Substitutions in an antibody Fv against a repressor protein

The binder covers a mostly helical surface of the repressor protein, where nonpolar side chains lie among hydrogen-bonding and charged ones.

Target sequence: MKLNTEKIRELRLSKGFTQIEVAETIGYTNRNSYSQVETGKREPNLHRLSLLANLYEVTIDELMK

Starting Fv: VH: EVQLVQSGAEVKKPGASVKVSCKASGYTSSLYLLHWVRQAPGQGLEWIGYIISEDSIITYRRKFQGRVTMTADTSTSTVYMELSSLRSEDTAVYYCARSKLPRVSGIYLDYWGQGTLVTVSS VL: DVQVTQSPSSLSASVGDRVTITCRSSQSLLSSNGKNYASWYLHKPGKAPQLLIYEASKRASGVPDRFSGSGSGTDFTLTISSLQPEDFATYYCQQVYLLRLTFGQGTKVEIK

The predicted pose of the binder on its target:
Amino acid sequence: MKLNTEKIRELRLSKGFTQIEVAETIGYTNRNSYSQVETGKREPNLHRLSLLANLYEVTIDELMK
Amino acid sequence: EVQLVQSGAEVKKPGASVKVSCKASGYTSSLYLLHWVRQAPGQGLEWIGYIISEDSIITYRRKFQGRVTMTADTSTSTVYMELSSLRSEDTAVYYCARSKLPRVSGIYLDYWGQGTLVTVSS
Amino acid sequence: DVQVTQSPSSLSASVGDRVTITCRSSQSLLSSNGKNYASWYLHKPGKAPQLLIYEASKRASGVPDRFSGSGSGTDFTLTISSLQPEDFATYYCQQVYLLRLTFGQGTKVEIK
């Protein structure tokens, strides 16, 4: 299974979060790290995916395609 | 048996730093967050932040950003919290506590360390 | 930024009394679906806090049936159906926003 970057972007926008807010919330120190997740240039590890899934109120599987 | 064992009491002067340790045992640390919470005299509980020790993934309460540093030594299953630029208001009992890696169910602290008294006095 | 307020701040009660404590955000949380879950802790001087209730209504392991939780969104309640001598303590609710924890100011339950 691969990361569904389109769904992940849609979830962030539906919650009204900025990419910077999400990066900070899931523990990235670099403000651009989350933008790279949405473009597919960065894959979060399982721990960060768990944090992201919780923030977006979905399962990890819902973040994948 | 789950245990969180903290380092002993500390007395510090204003402007100094303190580093408190929390040694975890009896569970798989990669499946949990380790939090720090403090209680100043006459005050309520105050959350400081958490770390996922295996990856050093950290979130701090914004009030403490710039003054708090959390680190982990996975070889000894020990997490450290260092608070710098101490003030008298930082006098408190500091607890470590764990929560499961979050799911849709939220974050809650199921096991707590015994607490470490940090006293900041002139 | 978000404040979590408990009511009352303190109360006096007798063994056998029914006690109700409420927990509420002082400001509306920004969660679009209102899925904030409360947890409740018991804290006695000189001891570590103890988890009582998680996910608003689930009792932690070993917690007696007299403790129950209810509520959703921003408003939550802890009820002790029949107060016991060991229940005189300070109770804290805890909510989560943006993966950050916030505790209420506490409710001290004292013997009457």

All structures and effects on binding described here are computed, not measured. H: and L: mark the binder's heavy and light chains, and unprefixed residues are the target's. Numbering is sequential along each chain. Each variant is made from the best design so far, called the reference.

1. Imagine the starting design with H:Asp55Thr and L:Arg100Thr. How would its predicted affinity compare? Result: It is predicted to be lower. In the reference, H:Asp55 of CDR-H2 hydrogen-bonds to Asn45 and His47, while L:Arg100 only grazes Glu24 and Thr25. Losing the carboxylate is a plausible cause, but the variant cannot be placed reliably on the target.

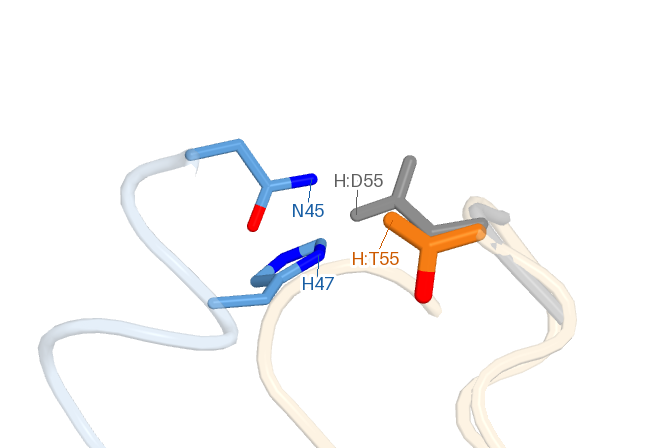
H:Asp55Thr overlaid on the reference pose near Asn45 and His47, with the old side chain gray, the new one orange and target residues blue. Dashes in these pictures mark polar contacts in a single prediction; the description keeps to bonds found in a majority of the models.

2. Do H:Ile52Tyr and H:Glu54His improve predicted binding? Result: No, a regression is predicted. Both original CDR-H2 residues rest against His47. Two aromatic rings may crowd that histidine, though the new contacts are uncertain.

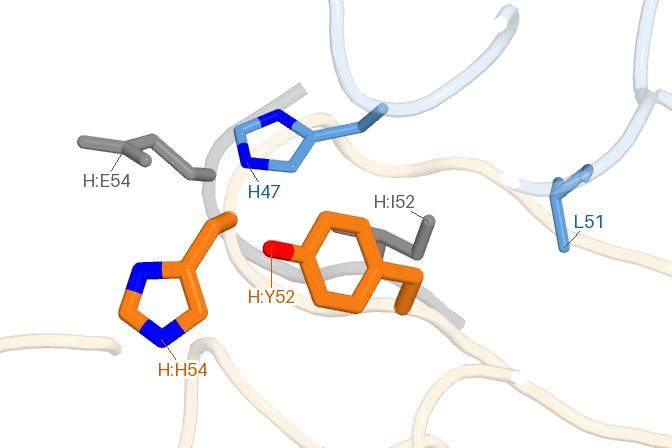
H:Ile52Tyr and H:Glu54His, with His47 and Leu51.

3. Are H:Leu31Ser and L:Leu29Phe bad news for modelled binding? Result: No, the prediction is good news, and this variant becomes the reference. Neither position, in CDR-H1 and CDR-L1 respectively, keeps contact with the target before or after, so direct contacts do not explain the gain.

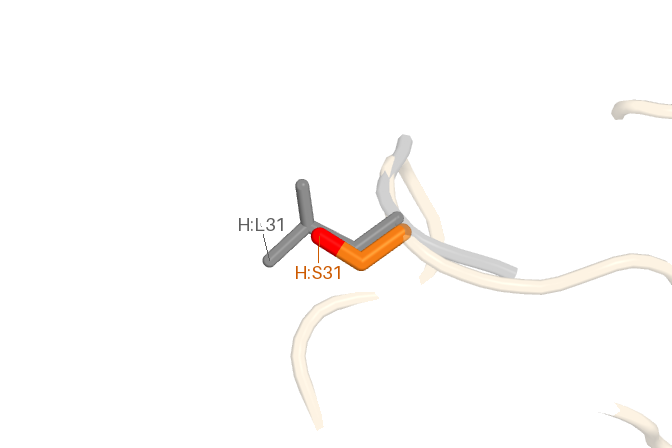
H:Leu31Ser, with no target residue near enough to draw.

4. After H:Ser30Tyr, L:Leu98Ile and L:Leu99Ile, is the binder expected to attach better? Result: No, it is expected to attach far less well. In the reference, H:Ser30 makes a backbone hydrogen bond to His47. In CDR-L3, L:Leu98 meets Phe17 and L:Leu99 meets Thr25 and Leu51. Isoleucine branches nearer the backbone and may fit poorly, but no dependable pose emerges and the tyrosine could also be responsible.

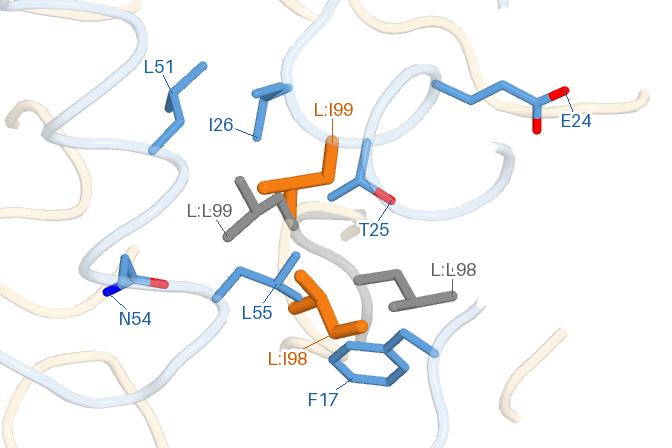
L:Leu98Ile and L:Leu99Ile overlaid on the reference pose, near Phe17, Thr25 and Leu51.

5. With H:Val104Ser, would the modelled binder hold on more firmly? Result: No, a far weaker hold is predicted. This CDR-H3 valine only brushes Asn54, Val58 and Thr59, yet with serine the binding geometry becomes uncertain. Its nonpolar bulk may support the loop's shape or shelter neighboring contacts from water.

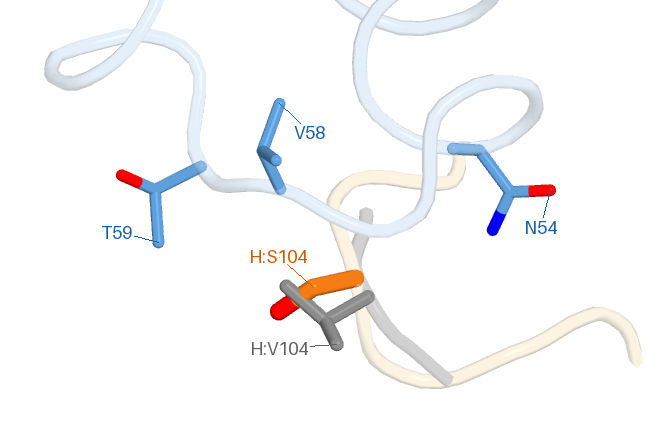
H:Val104Ser, with Asn54, Val58 and Thr59.

6. Are H:Ile57Thr, H:Arg103Gln and H:Ser105Gly worth making? Result: Probably not; binding is predicted to fall. H:Ile57 lies against Arg48, which the smaller threonine only skims. Both CDR-H3 positions lose their backbone hydrogen bonds to Asn54, perhaps because the loop shifts. New packing between L:Leu98 and Glu21 apparently does not compensate.

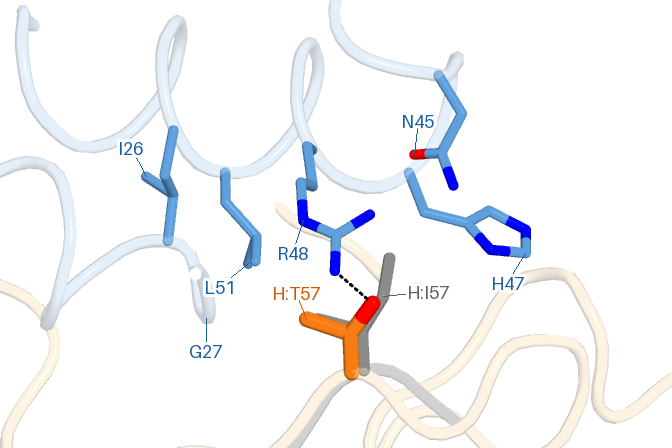
H:Ile57Thr, with Ile26, Gly27, Arg48 and Leu51.

7. Suppose the reference gains H:Ser30Asp, H:Asp55Lys and L:Ser32Asn. How would computed affinity compare? Result: Much lower affinity is predicted. All three original residues make hydrogen bonds: H:Ser30 to His47, H:Asp55 to Asn45 and His47, and L:Ser32 to Glu57. Lysine's side chain cannot accept hydrogen bonds as aspartate's does, which may matter, although the new interface is unresolved.

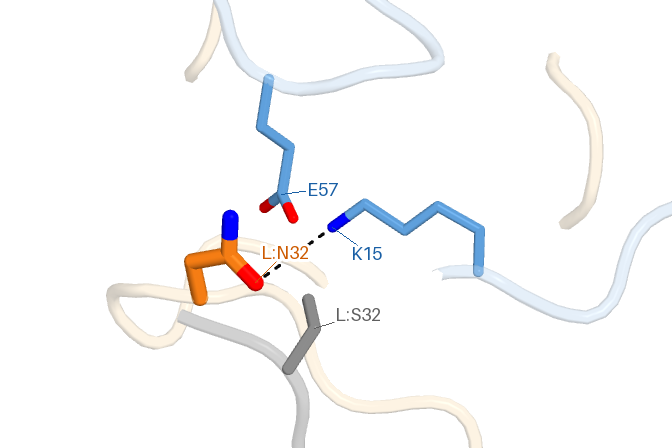
L:Ser32Asn, with Lys15 and Glu57.

8. Does combining H:Leu34Met, H:Ser53Met and L:Ala56Ser improve predicted binding? Result: Yes, an improvement is predicted, and all three are carried forward. These positions in CDR-H1, CDR-H2 and CDR-L2 make no lasting target contact in either design. Any benefit is presumably indirect, perhaps through loop support.

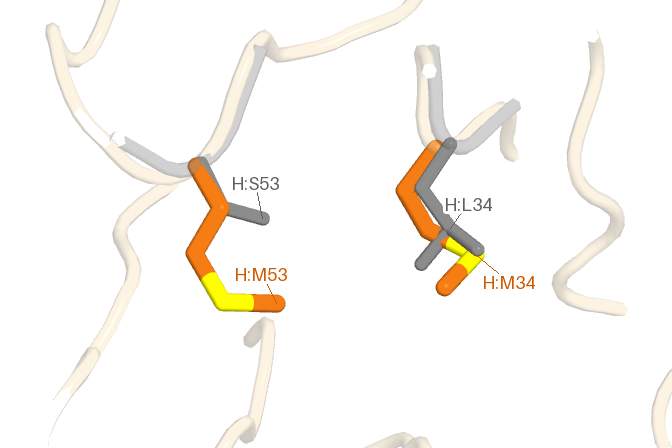
H:Leu34Met and H:Ser53Met, with no target residue near enough to draw.

9. Is H:Pro102Thr bad news for modelled binding? Result: No, a gain is predicted, making this the reference. The CDR-H3 proline has a backbone hydrogen bond to Ser50 and presses against Leu51 and Asn54, whereas threonine merely grazes Ser50. However, H:Ile52 and H:Leu101 now pack against Leu51, and L:Tyr97 against Phe17. Removing the rigid ring may let these residues settle closer.

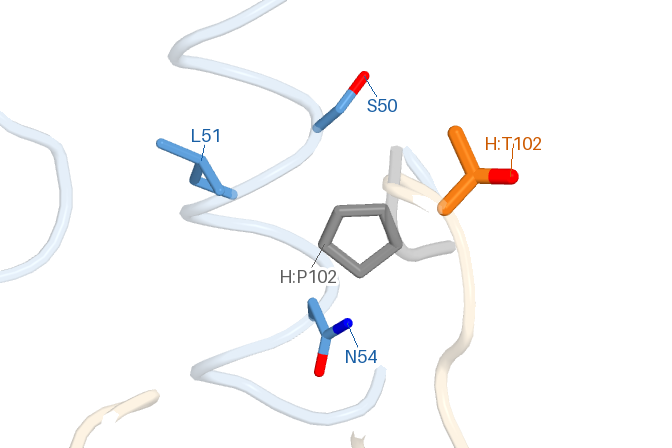
H:Pro102Thr, with Ser50, Leu51 and Asn54.

10. After H:Ile57Tyr, L:Ser32His and L:Tyr97Trp, is better attachment expected? Result: No, much poorer attachment is predicted. In the reference, H:Ile57 sits against Arg48, L:Tyr97 against Phe17, and L:Ser32 lightly touches Ser14 and Lys15. Every replacement is larger, suggesting crowding, but there is no trustworthy pose to confirm it.

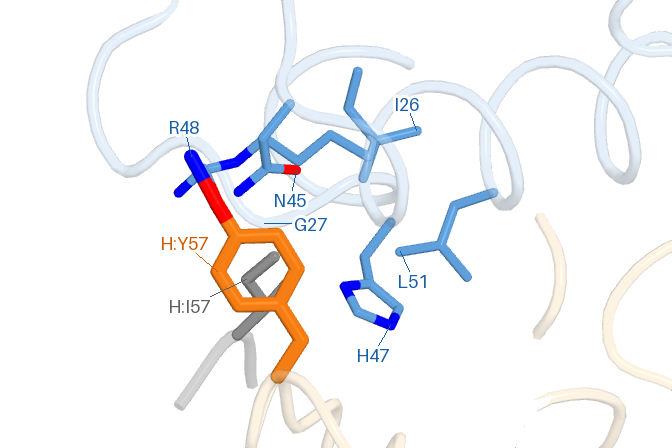
H:Ile57Tyr, with His47, Arg48 and Leu51.

11. With H:Ile58Val, H:Leu101Gly and L:Leu99His, would the predicted hold be firmer? Result: No, it is predicted to be far less firm. H:Ile58 hardly reaches Gly27, but H:Leu101 covers His47, Ser50 and Leu51, and L:Leu99 covers Thr25, Leu51, Asn54 and Leu55. Glycine removes one side chain and histidine makes the other polar, probably undoing the nonpolar core. The variant's placement is uncertain.

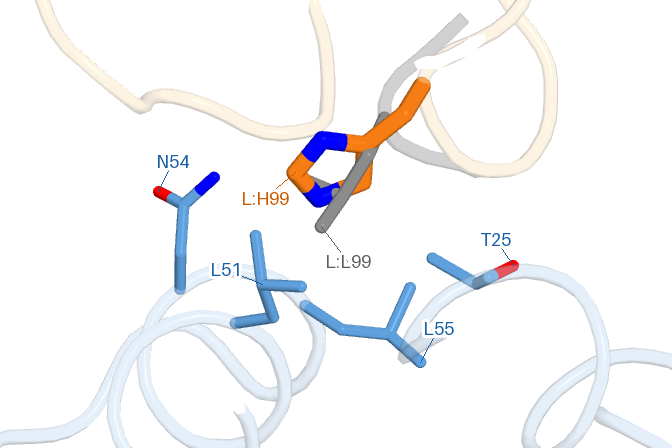
L:Leu99His, with Thr25, Leu51, Asn54 and Leu55.

12. Is L:Lys35Asn worth making? Result: Not for binding; little change is expected, and the reference stays. Both side chains at this CDR-L1 position just brush Glu57. The lysine forms no steady salt bridge, which may be why its charge is dispensable.

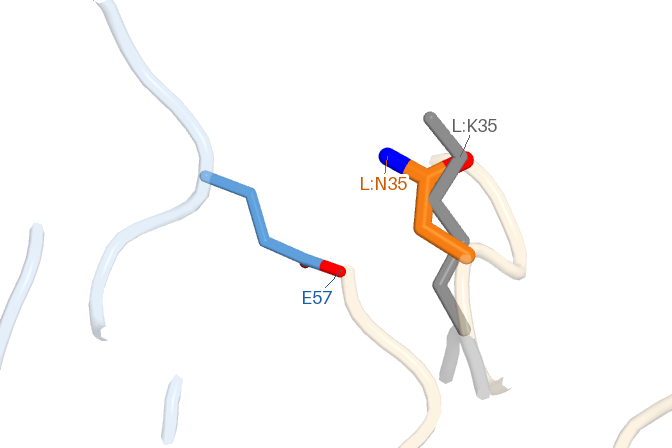
L:Lys35Asn, with Glu57.

13. Picture the reference with H:Thr102Arg, L:Tyr37Trp and L:Leu98Tyr. How would predicted affinity compare? Result: It is computed to be much lower. L:Tyr98 keeps Phe17 but loses the packing against Glu21, L:Trp37 loses a faint Glu57 contact, and L:Tyr97 no longer packs against Phe17. H:Arg102 only skims the target. Hydrogen bonds to Thr25 and Asn54 appear, as does packing against Glu57, but the disturbed light-chain fit may outweigh them.

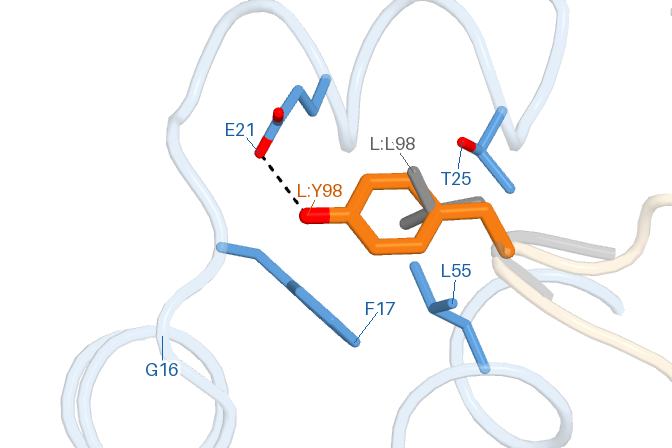
L:Leu98Tyr, with Phe17, Glu21, Thr25 and Leu55.

14. Do H:Gly106Asp, L:Tyr97Leu and L:Leu99Ile improve computed binding? Result: No, a large regression is predicted. The substitutions put a charge where H:Gly106 grazes Asn54, remove the ring against Phe17, and reshape the side chain over Leu51 and Leu55. No reliable pose separates these effects. L:Leu99Ile also appears in variant 4, which makes it suspect without proving it harmful.

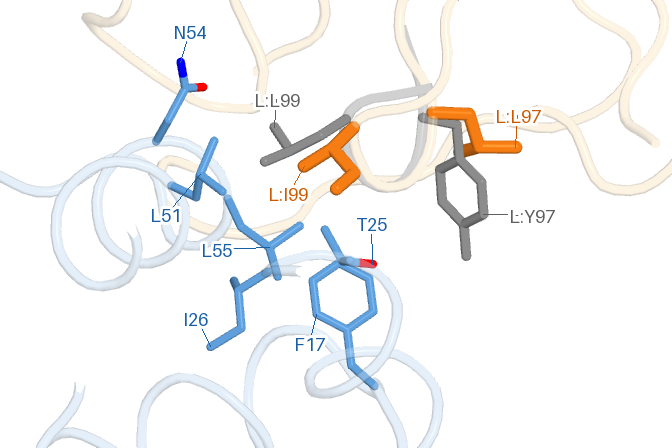
L:Leu99Ile and L:Tyr97Leu overlaid on the reference pose, near Phe17, Leu51 and Leu55.

15. Are H:Leu101Asp, L:Asn33Ser and L:Lys35Asn bad news for modelled binding? Result: Yes, a steep fall is predicted. The two CDR-L1 residues make only glancing contacts, and L:Lys35Asn alone changes little. Replacing H:Leu101 with a carboxylate beside nonpolar Leu51 is the likeliest cause, although the new contacts cannot be established.

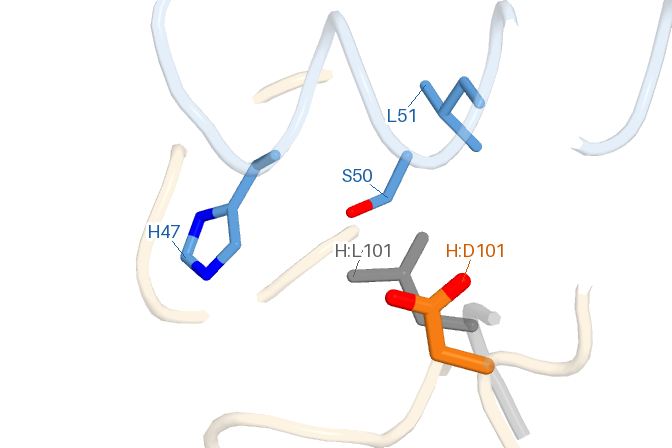
H:Leu101Asp overlaid on the reference pose, near His47, Ser50 and Leu51.

16. With H:Ile52Asn and H:Ile57Trp, would the modelled grip be firmer? Result: No, it is predicted to be far weaker. H:Asn52 gives up the isoleucine's packing against His47 and Leu51, and H:Trp57 takes those partners instead of Arg48. The hydrogen bonds from H:Ser30 to His47 and H:Asp55 to Asn45 disappear, as does H:Leu101's packing against His47. CDR-L3 gains contacts with Glu21, Thr25 and Leu55, apparently too little to offset this rearrangement.

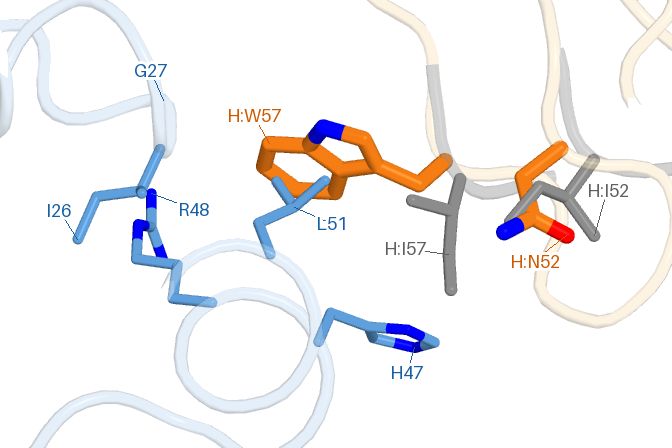
H:Ile57Trp and H:Ile52Asn near His47, Arg48 and Leu51, with the reference overlaid on the new pose.

17. Are H:Leu101Ile, H:Val104Pro and L:Tyr37Arg worth making? Result: Probably, yes. A gain in binding is predicted, and all three are kept. H:Ile101 stops packing against His47 but retains Ser50 and Leu51 and adds a backbone hydrogen bond to Asn54. H:Pro104 and L:Arg37 press against Glu57, which their predecessors only brush, and the arginine forms a salt bridge with it. Engaging this acid plausibly helps, though no substitution is tested alone.

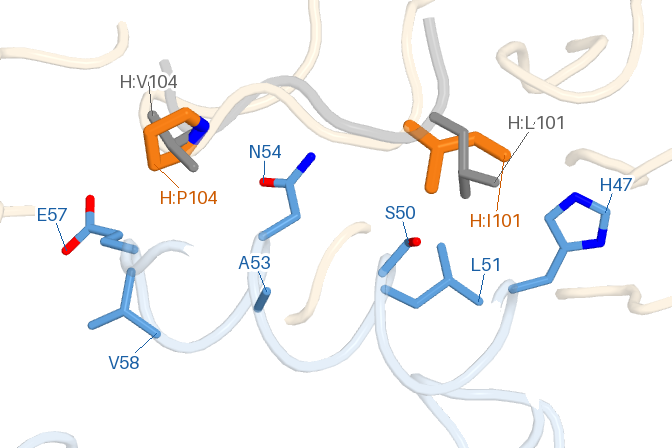
H:Leu101Ile and H:Val104Pro, with Ser50, Leu51, Asn54 and Glu57.

Variant 17 is the best design overall and also carries the substitutions of variants 3, 8 and 9. It has a confidently modelled interface and is predicted to bind far better than the start.

Final Fv: VH: EVQLVQSGAEVKKPGASVKVSCKASGYTSSSYLMHWVRQAPGQGLEWIGYIIMEDSIITYRRKFQGRVTMTADTSTSTVYMELSSLRSEDTAVYYCARSKITRPSGIYLDYWGQGTLVTVSS VL: DVQVTQSPSSLSASVGDRVTITCRSSQSFLSSNGKNRASWYLHKPGKAPQLLIYESSKRASGVPDRFSGSGSGTDFTLTISSLQPEDFATYYCQQVYLLRLTFGQGTKVEIK

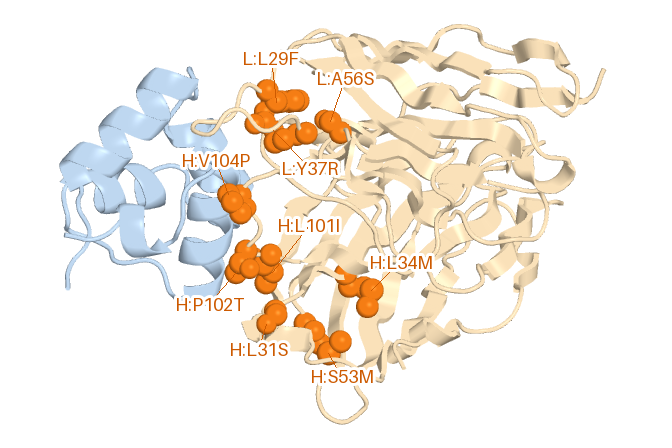
The whole final complex, with the target pale blue, the binder pale orange and side chains that differ from the start as orange spheres.

The predictions favor aliphatic side chains around Leu51: H:Ile52, L:Leu99, and leucine or isoleucine at H:101. Beside this core, they favor L:Tyr97 and L:Leu98 against Phe17, and H:Ile57 against Arg48. The preferred polar contacts are H:Asp55 with Asn45 and His47, and backbone hydrogen bonds from H:Ser30 to His47 and from CDR-H3 to Asn54. Near Glu57, the best design combines a compact nonpolar residue at H:104 with arginine at L:37.

The predictions disfavor serine at H:104. Judging only from combined substitutions, they also disfavor polar or missing side chains against Leu51, bulky rings at H:52 or H:57, loss of the H:Asp55 carboxylate, and reshaping of L:97 to L:99.